# Side-chain substitutions in a minibinder against a BRCT domain-containing protein

The surface covered by the starting binder consisted mainly of a target helix bearing aromatic and aliphatic side chains, a neighbouring strand and a short acidic turn. It belonged to a BRCT domain-containing protein from Enterobacterales, and the binder was a helical miniprotein of 93 residues. All structures and binding effects described here were predicted by computation, not measured.

Target sequence: MRTICFTGFGKKDKNELIEIAKARGYVVRSDVTKDLNYLCCGENAGPSKIKKASQQGSEVLSTEQFLNLSPLSDAQNIEGQKGNTPTFTIHDEHPLLDLIWSSIDTKDNLSIIYHGGERSGAARDILPLTLLDNFTLRAADLSSPTHPVKTFSLEKIEIPGVARLPSLPRKRNESKKKQYSVGLYKNIEEVHLAFADTLHGMGWHVATYQDDAGLCNRLDVCDFFKNGKPRKTPVVSLSFQPENQTRPFVCRCRDIEFTSTYAHLDNAAEMFISLAYAGSDDDAEVSN

Starting binder sequence: GIRIKDVIYLLMSPDFFRMLIDHLLEQSGDASYGFSEKIRKFLRRLVRNLKRDGYLQEFLDFLQRFHRENPDLSVRAKYGVSQLIFMARVELR

The predicted pose of the binder on its target:
């Protein structure tokens, strides 16, 4: 049994460290007890607790020293390695898609094995809600408390006895592309055409708007209601606002109350897609 | 069109990442040592998404390299990057 106490941290930081310690098999103490093995000290740690811990033989650690202690459990990372990128859409005939469409139409549960998230390979019961053009399914995860609506990649769905859809390509060796650009675009419609499939793959609803001349001047990504229908209020938006003169391209993110303006569309588009990725459905991964 | 991995590699571009961090620190306001609570919540979503997609260890390696190779970062930016490194380590366990 390894016992630890955290002192001198803000409340939220302390709670995070406590959860890490519990996950690693430590017994967390609220104070310096006789059986304390470790005292982890933050910036505001008081000298009296440090002195007491040291006098009784407890080891005094910084946060980094605590994090570097050996964990008691292994993490598994199950990765599909697929070499194919078929030209396949959700409207193509496929037995797995037929089952998903049938489940949506009848409002029936579907039992799957999902090859993603922290519990990759675990069986789940889901309620399919909306099938997106980008090989993505919005479904309630009935195997999780509260039945949260999550984004499932169709390529990671297995239904026993049914052929799986092809996986998306993955290349680990490409991590070193340091000057990667997402492209150069003349207008927001070109950004929309270039990004739409990837934005759908992130689990977004994608919407565009036009000015009075019929030119696309805004690209939105929106989340969904619990029933799988898209919300109208965007989470992230990219717009052309020529009234801003020298900086007419605007990127907004609701969740962090962010607004930034740019002279060049490609810089605004890079910010837009990065915020769309960061803000995409964090409930897609299964906790415990 | 672009792919999700293209966006992830953009996030690991030092020039773009520096601009992103600068924007998020500005949005966090002056009262925070690094990122505000709202921005940290958003960054935890980013970290979980990178784990889901299998790039979190690579992102952690990038963050550690970025911190080391940019000694001219402000004290606040160094601390913010350290907060993000901590979030990534927490999620990797």
């Amino acid at each position: 049994m390894r016992t630890i106490c955290f002192t001198g941290f803000g409340k939220k930081d302390k709670n995070e460290l406590i959860e890490i310690a519990k996950a690693r098999g430590y017994v967390v103490r609220s104070d310096v007890t006789k059986d304390l093995n470790y005292l982890c000290c933050g910036e505001n740690a008081g000298p009296s607790k440090i002195k007491k811990a040291s006098q009784q033989g407890s080891e005094v650690l910084s946060t980094e020293q605590f994090l570097n202690l050996s964990p008691l459990s292994d993490a598994q990372n199950i990765e599909g390695q697929k070499g194919n990128t078929p030209t396949f859409t959700i409207h193509d005939e496929h037995p797995l898609l037929d089952l998903i469409w049938s489940s949506i139409d009848t409002k029936d549960n579907l039992s799957i094995i999902y090859h993603g998230g922290e519990r990759s390979g675990a069986a789940r019961d889901i309620l399919p809600l909306t099938l997106l053009d980008n090989f993505t399914l919005r479904a309630a995860d009935l195997s999780s408390p509260t039945h949260p609506v999550k984004t499932f990649s169709l390529e990671k769905i297995e239904i026993p006895g049914v052929a799986r859809l092809p996986s998306l390509p993955r290349k680990r060796n490409e991590s070193k592309k340091k000057q990667y650009s997402v492209g150069l675009y003349k207008n927001i419609e070109e950004v929309h055409l270039a990004f739409a499939d990837t934005l759908h793959g992130m689990g977004w609803h994608v919407a565009t708007y036009q000015d009075d001349a019929g030119l696309c001047n805004r690209l939105d990504v929106c989340d969904f209601f619990k029933n799988g229908k898209p919300r109208k209020t965007p989470v992230v938006s990219l717009s052309f606002q020529p009234e801003n003169q020298t900086r007419p391209f605007v990127c907004r993110c609701r969740d962090i109350e962010f607004t930034s303006t740019y002279a060049h569309l490609d810089n605004a588009a890079e910010m837009f897609i990065s915020l769309a990725y960061a803000g995409s459905d964090d409930d897609a991964e299964v906790s415990n | 069109g672009i792919r999700i991995k293209d966006v992830i590699y953009l996030l690991m571009s030092p020039d773009f990442f520096r601009m992103l961090i600068d924007h998020l620190l500005e949005q966090s306001g002056d009262a925070s040592y690094g990122f505000s609570e709202k921005i940290r919540k958003f960054l935890r979503r980013l970290v979980r998404n990178l784990k889901r997609d299998g790039y979190l260890q690579e992102f952690l390696d990038f963050l550690q390299r970025f911190h080391r190779e940019n000694p001219d970062l402000s004290v606040r930016a160094k601390y913010g990057v350290s907060q993000l490194i901590f979030m990534a380590r927490v999620e990797l366990r």

Binder helix 1 packed around target Ile273 and Tyr277, while helix 2 reached target Met271 and Phe258. Helix 3 covered target Ile256 and the segment from Leu275 to Asp282. Each variant was made from the running best and compared with it.

## H23E/H67L

The binder bearing H23E/H67L was predicted to stick to the target better than the starting design. In binder helix 2, His23 had rested against target Phe258; Glu23 kept that contact and hydrogen-bonded to target Ser260 and Tyr262, whose hydroxyls suit a carboxylate. Binder position 67 made no lasting contact in either form. Glu23 offered the likelier explanation, although it was not tested alone and the pose shifted. Both substitutions were carried forward.

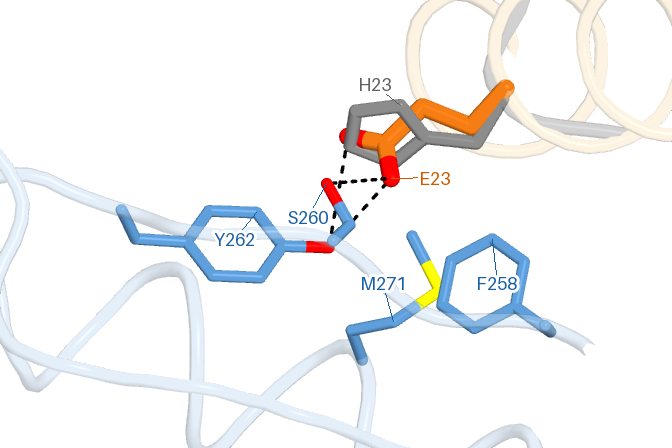
H23E, with the old side chain in gray, the new one in orange, and target Phe258, Ser260, Tyr262 and Met271 in blue. In every panel, a dashed line is a polar contact in that particular model; only those that persist from model to model count as bonds in the text.

## F42M/F86W

With F42M/F86W, the binder ranked far below the running best in predicted binding. In binder helix 3, Phe42 had nestled among target Cys253, Ile256, Leu275 and Ala278, whereas Met42 found no stable partner. The pose shifted, binder Trp86 met target Met202 and Tyr277, and binder Arg45 lost its salt bridge. Either substitution could have driven this rearrangement.

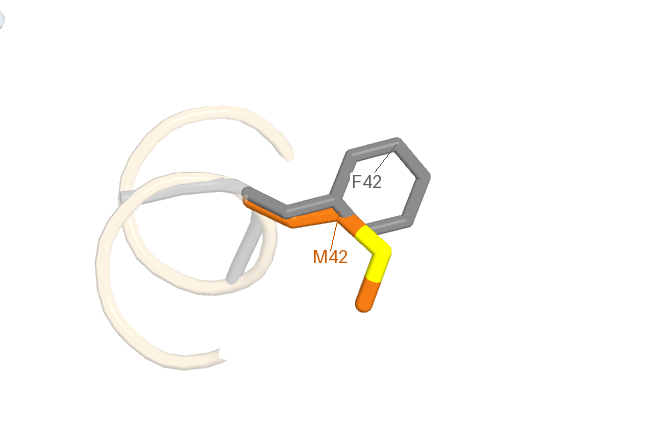
F42M, with the old binder laid onto the new pose.

## S32K/S82W

In the S32K/S82W variant, modelled recognition of the target was better. Neither serine had engaged the target steadily. Lys32, in a binder loop, formed a salt bridge with target Glu155. Trp82, in helix 5, lay against target His94, Leu97, Phe135, Leu165 and Pro166 and hydrogen-bonded to the Glu93 backbone. An indole suits such a largely nonpolar patch, but the pose shifted and the two contributions could not be separated. Both substitutions were carried forward.

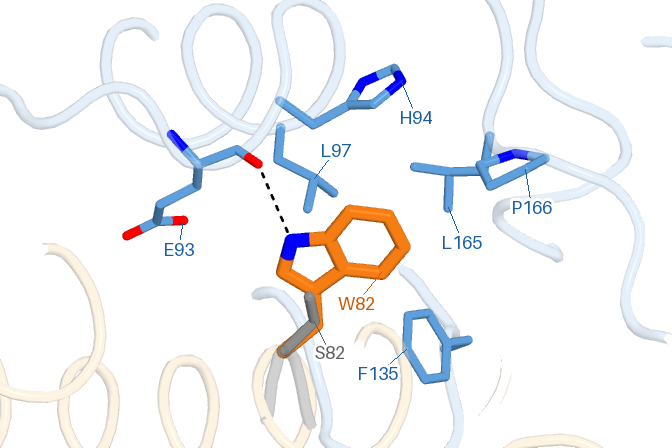
S82W among target Glu93, His94, Leu97, Phe135, Leu165 and Pro166.

## N49Q/F86Y

For this binder, N49Q/F86Y hindered predicted binding. In binder helix 3, the Asn49 side chain had hydrogen-bonded to the backbone of target Tyr277, Ala278 and Ser280, and the longer glutamine lost those bonds. In helix 5, Tyr86 gained a bond to the target Leu131 backbone but gave up phenylalanine's contacts with target Leu97 and Phe135. Either loss may have mattered.

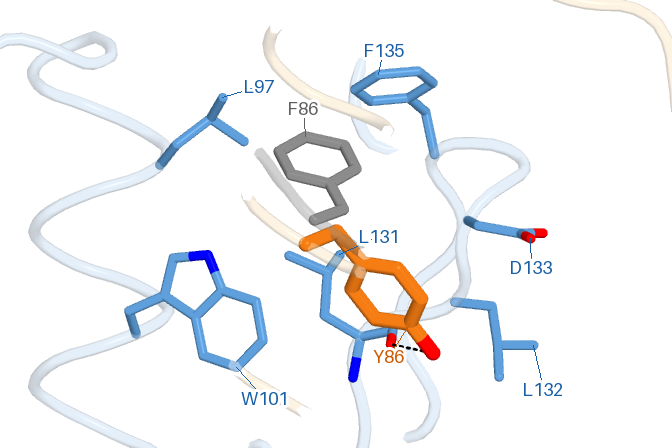
F86Y beside target Leu97, Trp101, Leu131 and Phe135.

## D6H/Y9W

D6H/Y9W was expected to leave binding about as it was. In binder helix 1, Asp6 had touched target Gln76, and Tyr9 target Ala75 and Ile78. Neither replacement held a contact, suggesting that this edge contributed little. The running best was retained.

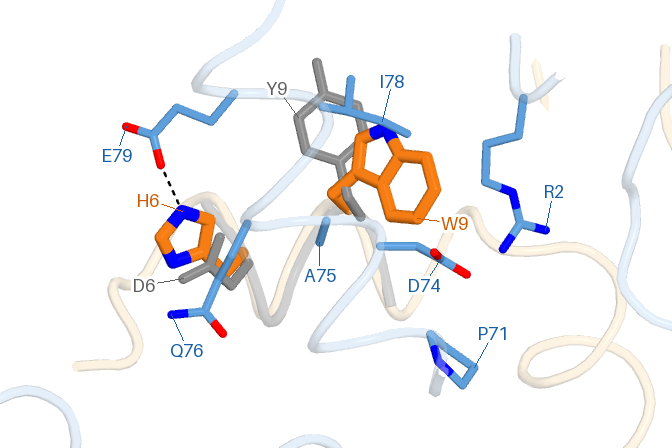
Y9W and D6H near target Ala75, Gln76 and Ile78.

## S13Q/L20F

The binder bearing S13Q/L20F was predicted to stick about as well as the running best. In a binder loop, Gln13 reached target Pro71 and Asp74, where serine had only grazed the surface. Binder Phe20 kept leucine's contact with target Met271 and added Ser274. Packing lost elsewhere may have offset these gains, and the pair was not kept.

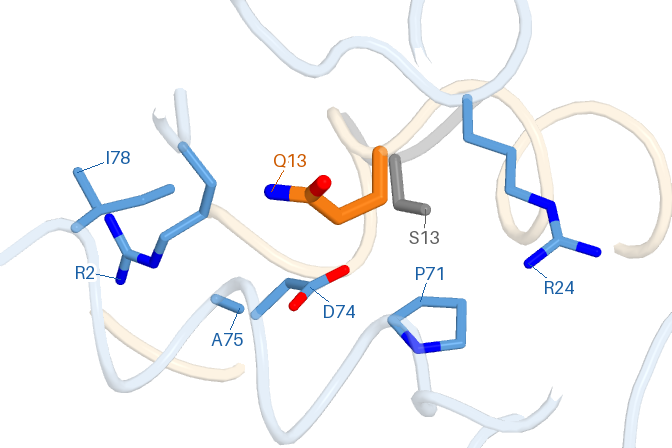
S13Q near target Arg2, Pro71 and Asp74.

## I2Y/L46I

With I2Y/L46I, predicted binding ranked alongside that of the running best, which stayed in place. Near the binder's N-terminus, Tyr2 exchanged contacts with target Leu72 and Gln76 for packing and a hydrogen bond with Tyr185, while preserving its backbone bonds. In helix 3, Ile46 retained target Ala278 but lost Tyr277.

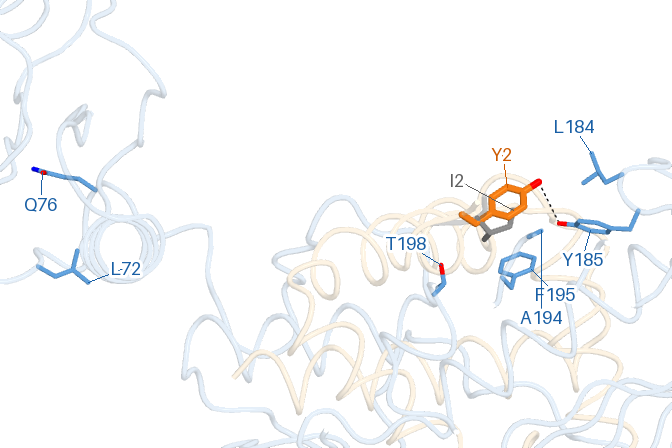
I2Y near target Tyr185, Ala194, Phe195 and Thr198.

## V7Y/R45I

In the V7Y/R45I variant, computed recognition was far poorer. In binder helix 3, Arg45 had formed a salt bridge with target Asp255 and a hydrogen bond to the Gly279 backbone, neither of which an isoleucine side chain can supply. In helix 1, the bulkier Tyr7 kept target Ile273 but lost Tyr277. The pose shifted, and both changes may have contributed.

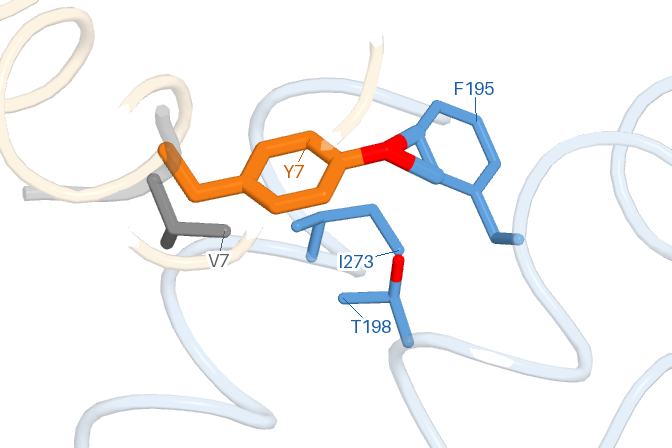
V7Y near target Phe195, Thr198 and Ile273.

## L10A/R89M

For this binder, L10A/R89M hindered modelled binding. In binder helix 1, Leu10 had covered target Pro71, Leu72 and Glu270, whereas alanine scarcely reached Glu270. In helix 5, Met89 kept target Trp101 and added Phe88 but forfeited arginine's salt bridge with Glu93. The pose moved, and either lost packing or lost charge could have been responsible.

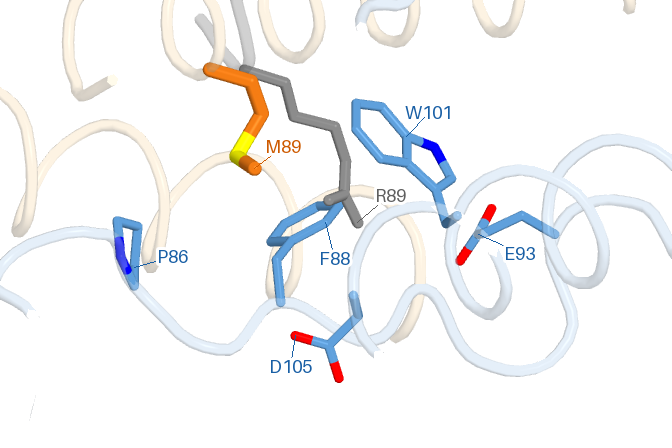
R89M near target Phe88, Glu93 and Trp101.

## I2N/R40S

I2N/R40S was expected to leave binding essentially unchanged and was not adopted. Binder Asn2 lost isoleucine's packing and its backbone bonds to target Ala194 and Thr198. In helix 3, Ser40 lost arginine's salt bridge with target Asp133. Binder Arg3 took up contacts with target Phe195 and Thr198, perhaps compensating in part.

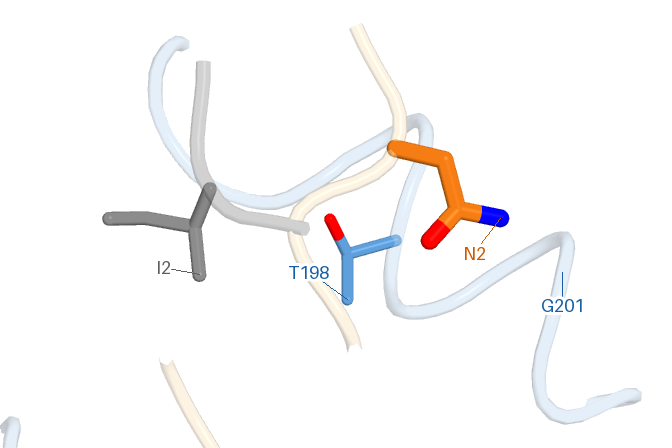
I2N near target Thr198 and Gly201.

## R76Q/F86M

The binder bearing R76Q/F86M was predicted to hold the target about as well as the running best, which it did not replace. In binder helix 5, Gln76 kept target Arg172 but lost Leu168. Met86 touched the same target residues as phenylalanine, including Leu97, Trp101 and Phe135, suggesting that a flexible nonpolar chain could stand in for the ring.

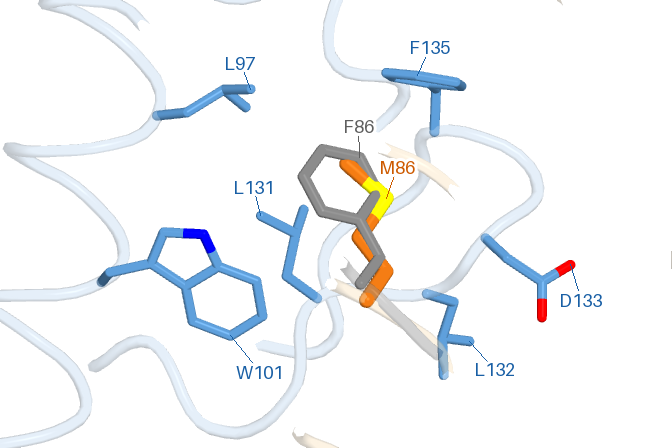
F86M beside target Leu97, Trp101, Leu131 and Phe135.

## Q64R/M87I

With Q64R/M87I, the binder ranked level with the running best in computed binding. In binder helix 4, Arg64 traded glutamine's hydrogen bonds to target His91 and Glu93 for a Glu93 salt bridge, apparently an even exchange. Binder Ile87 lay against target Asp133, as methionine had. Neither was kept.

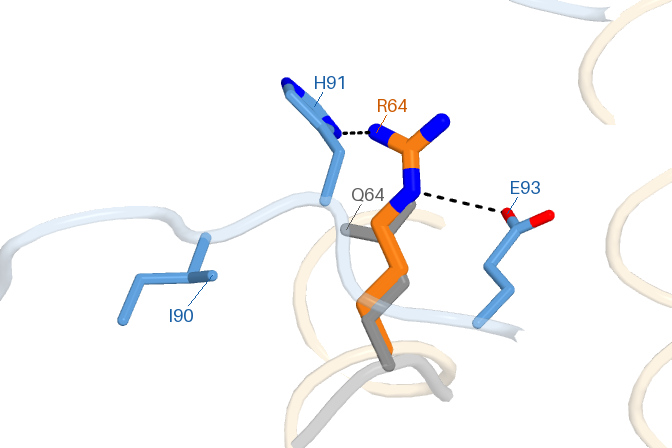
Q64R near target Ile90, His91 and Glu93.

## L20F/Q27N

In the L20F/Q27N variant, predicted recognition was intact but no better, so the running best stood. In binder helix 2, Phe20 again added target Ser274. The shorter Asn27 kept glutamine's bond to the target Glu257 backbone, lost that to Ile256 and leaned on Phe258.

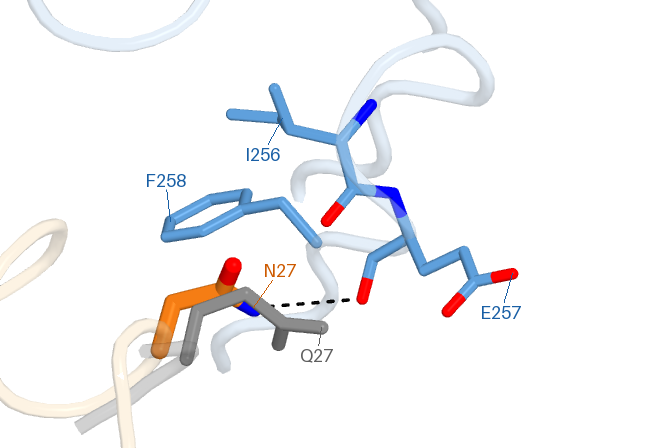
Q27N beside target Ile256, Glu257 and Phe258.

## R45L/S74L

For this binder, R45L/S74L greatly hindered predicted binding. Binder Leu45 lost arginine's links to target Asp255 and Gly279 and only brushed Ala278. In a binder loop, Leu74 reached target Glu174, where serine had no steady partner. This second large decline on replacing Arg45 pointed to its polar contacts, although neither variant isolated them.

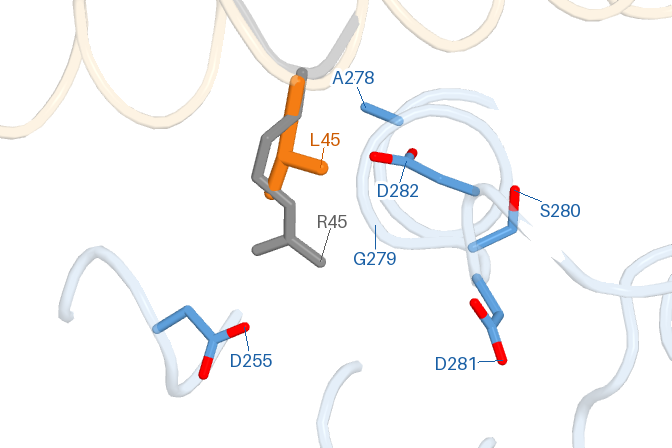
R45L near target Asp255, Ala278 and Gly279.

## Q57R/Q64R

Q57R/Q64R was expected to leave binding much the same and was set aside. Position 57, in binder helix 4, had no steady target contact before or after. Binder Arg64 again paired with target Glu93, while binder Arg89 switched from that residue to target Asp105, so the added charge seemed mainly to redistribute salt bridges.

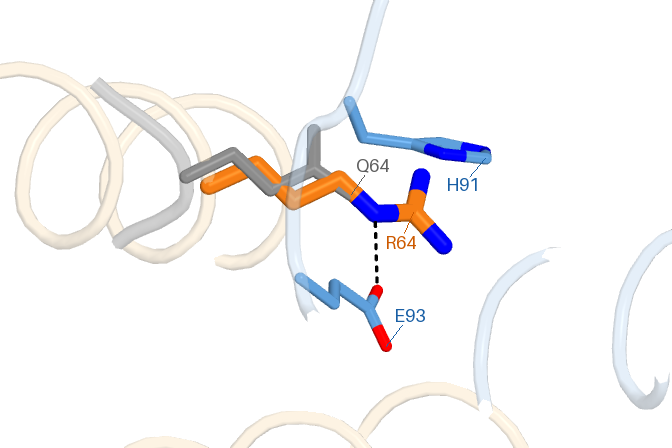
Q64R beside target His91 and Glu93.

## D53W/F86V

The binder bearing D53W/F86V was predicted to stick far worse than the running best. In binder helix 3, Asp53 had hydrogen-bonded to target Tyr277, while binder Phe86 had covered the patch around target Trp101. The variant could not be placed reliably, so its contacts were unknown. Crowding by tryptophan and the short reach of valine remained conjectures.

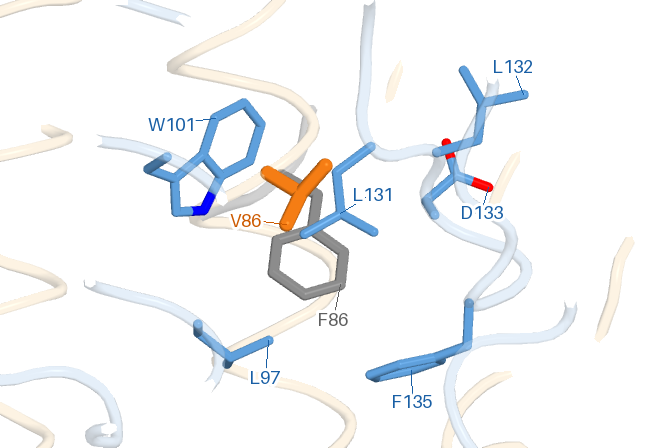
F86V, laid onto the earlier design's pose, near target Leu97, Trp101 and Phe135.

## G1R/L46F

With G1R/L46F, modelled binding ranked alongside that of the running best. At the binder's N-terminus, where glycine had made only glancing contact, Arg1 hydrogen-bonded to the target Leu193 backbone. Binder Phe46 met target Tyr277 and Ala278, as leucine had. Neither was carried forward.

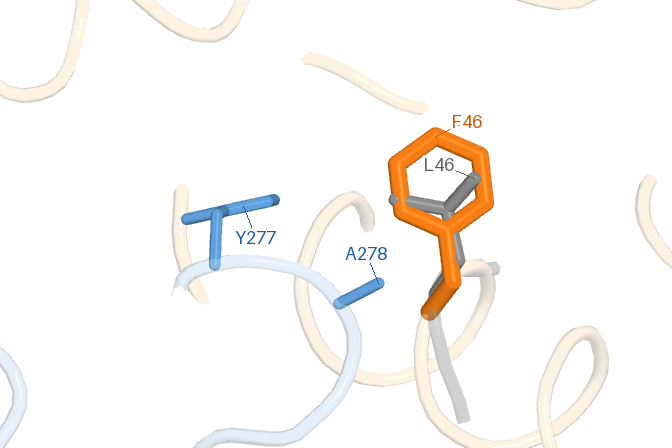
L46F beside target Tyr277 and Ala278.

## The best design and the preferences of the target

The best design carried H23E/S32K/H67L/S82W. It ranked far above the start in predicted binding, and its interface was modelled with confidence.

Final binder sequence: GIRIKDVIYLLMSPDFFRMLIDELLEQSGDAKYGFSEKIRKFLRRLVRNLKRDGYLQEFLDFLQRFLRENPDLSVRAKYGVWQLIFMARVELR

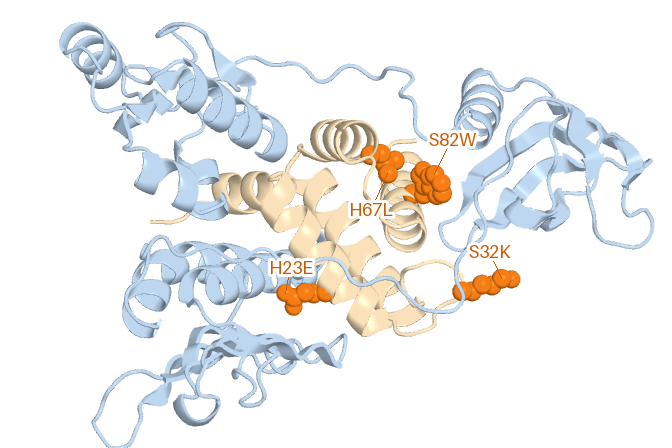
The final complex, with the target in pale blue, the binder in pale orange and side chains that differ from the start as orange spheres.

The predictions favored a binder that gripped the region around target Tyr277 while also covering the nonpolar patch around target Leu97 and Phe135. Because substitutions came in pairs, the preferences at individual positions were inferences. Binder helix 3 appeared to need an aromatic ring at 42, a positive charge at 45, and short hydrogen-bonding side chains at 49 and 53. Helix 5 was best served by tryptophan at 82, with phenylalanine or methionine at 86. Binder Glu23 suited the hydroxyls of the target strand, and binder Lys32 complemented target Glu155.

Binder positions 1, 2, 6, 9, 13, 20, 27, 40, 46, 57, 64, 76 and 87 tolerated the replacements tried, without clear gain. The predictions disfavored variants that removed the ring at 42, made 45 aliphatic, lengthened 49, placed bulky rings at 7 or 53, or trimmed Leu10 while neutralizing Arg89.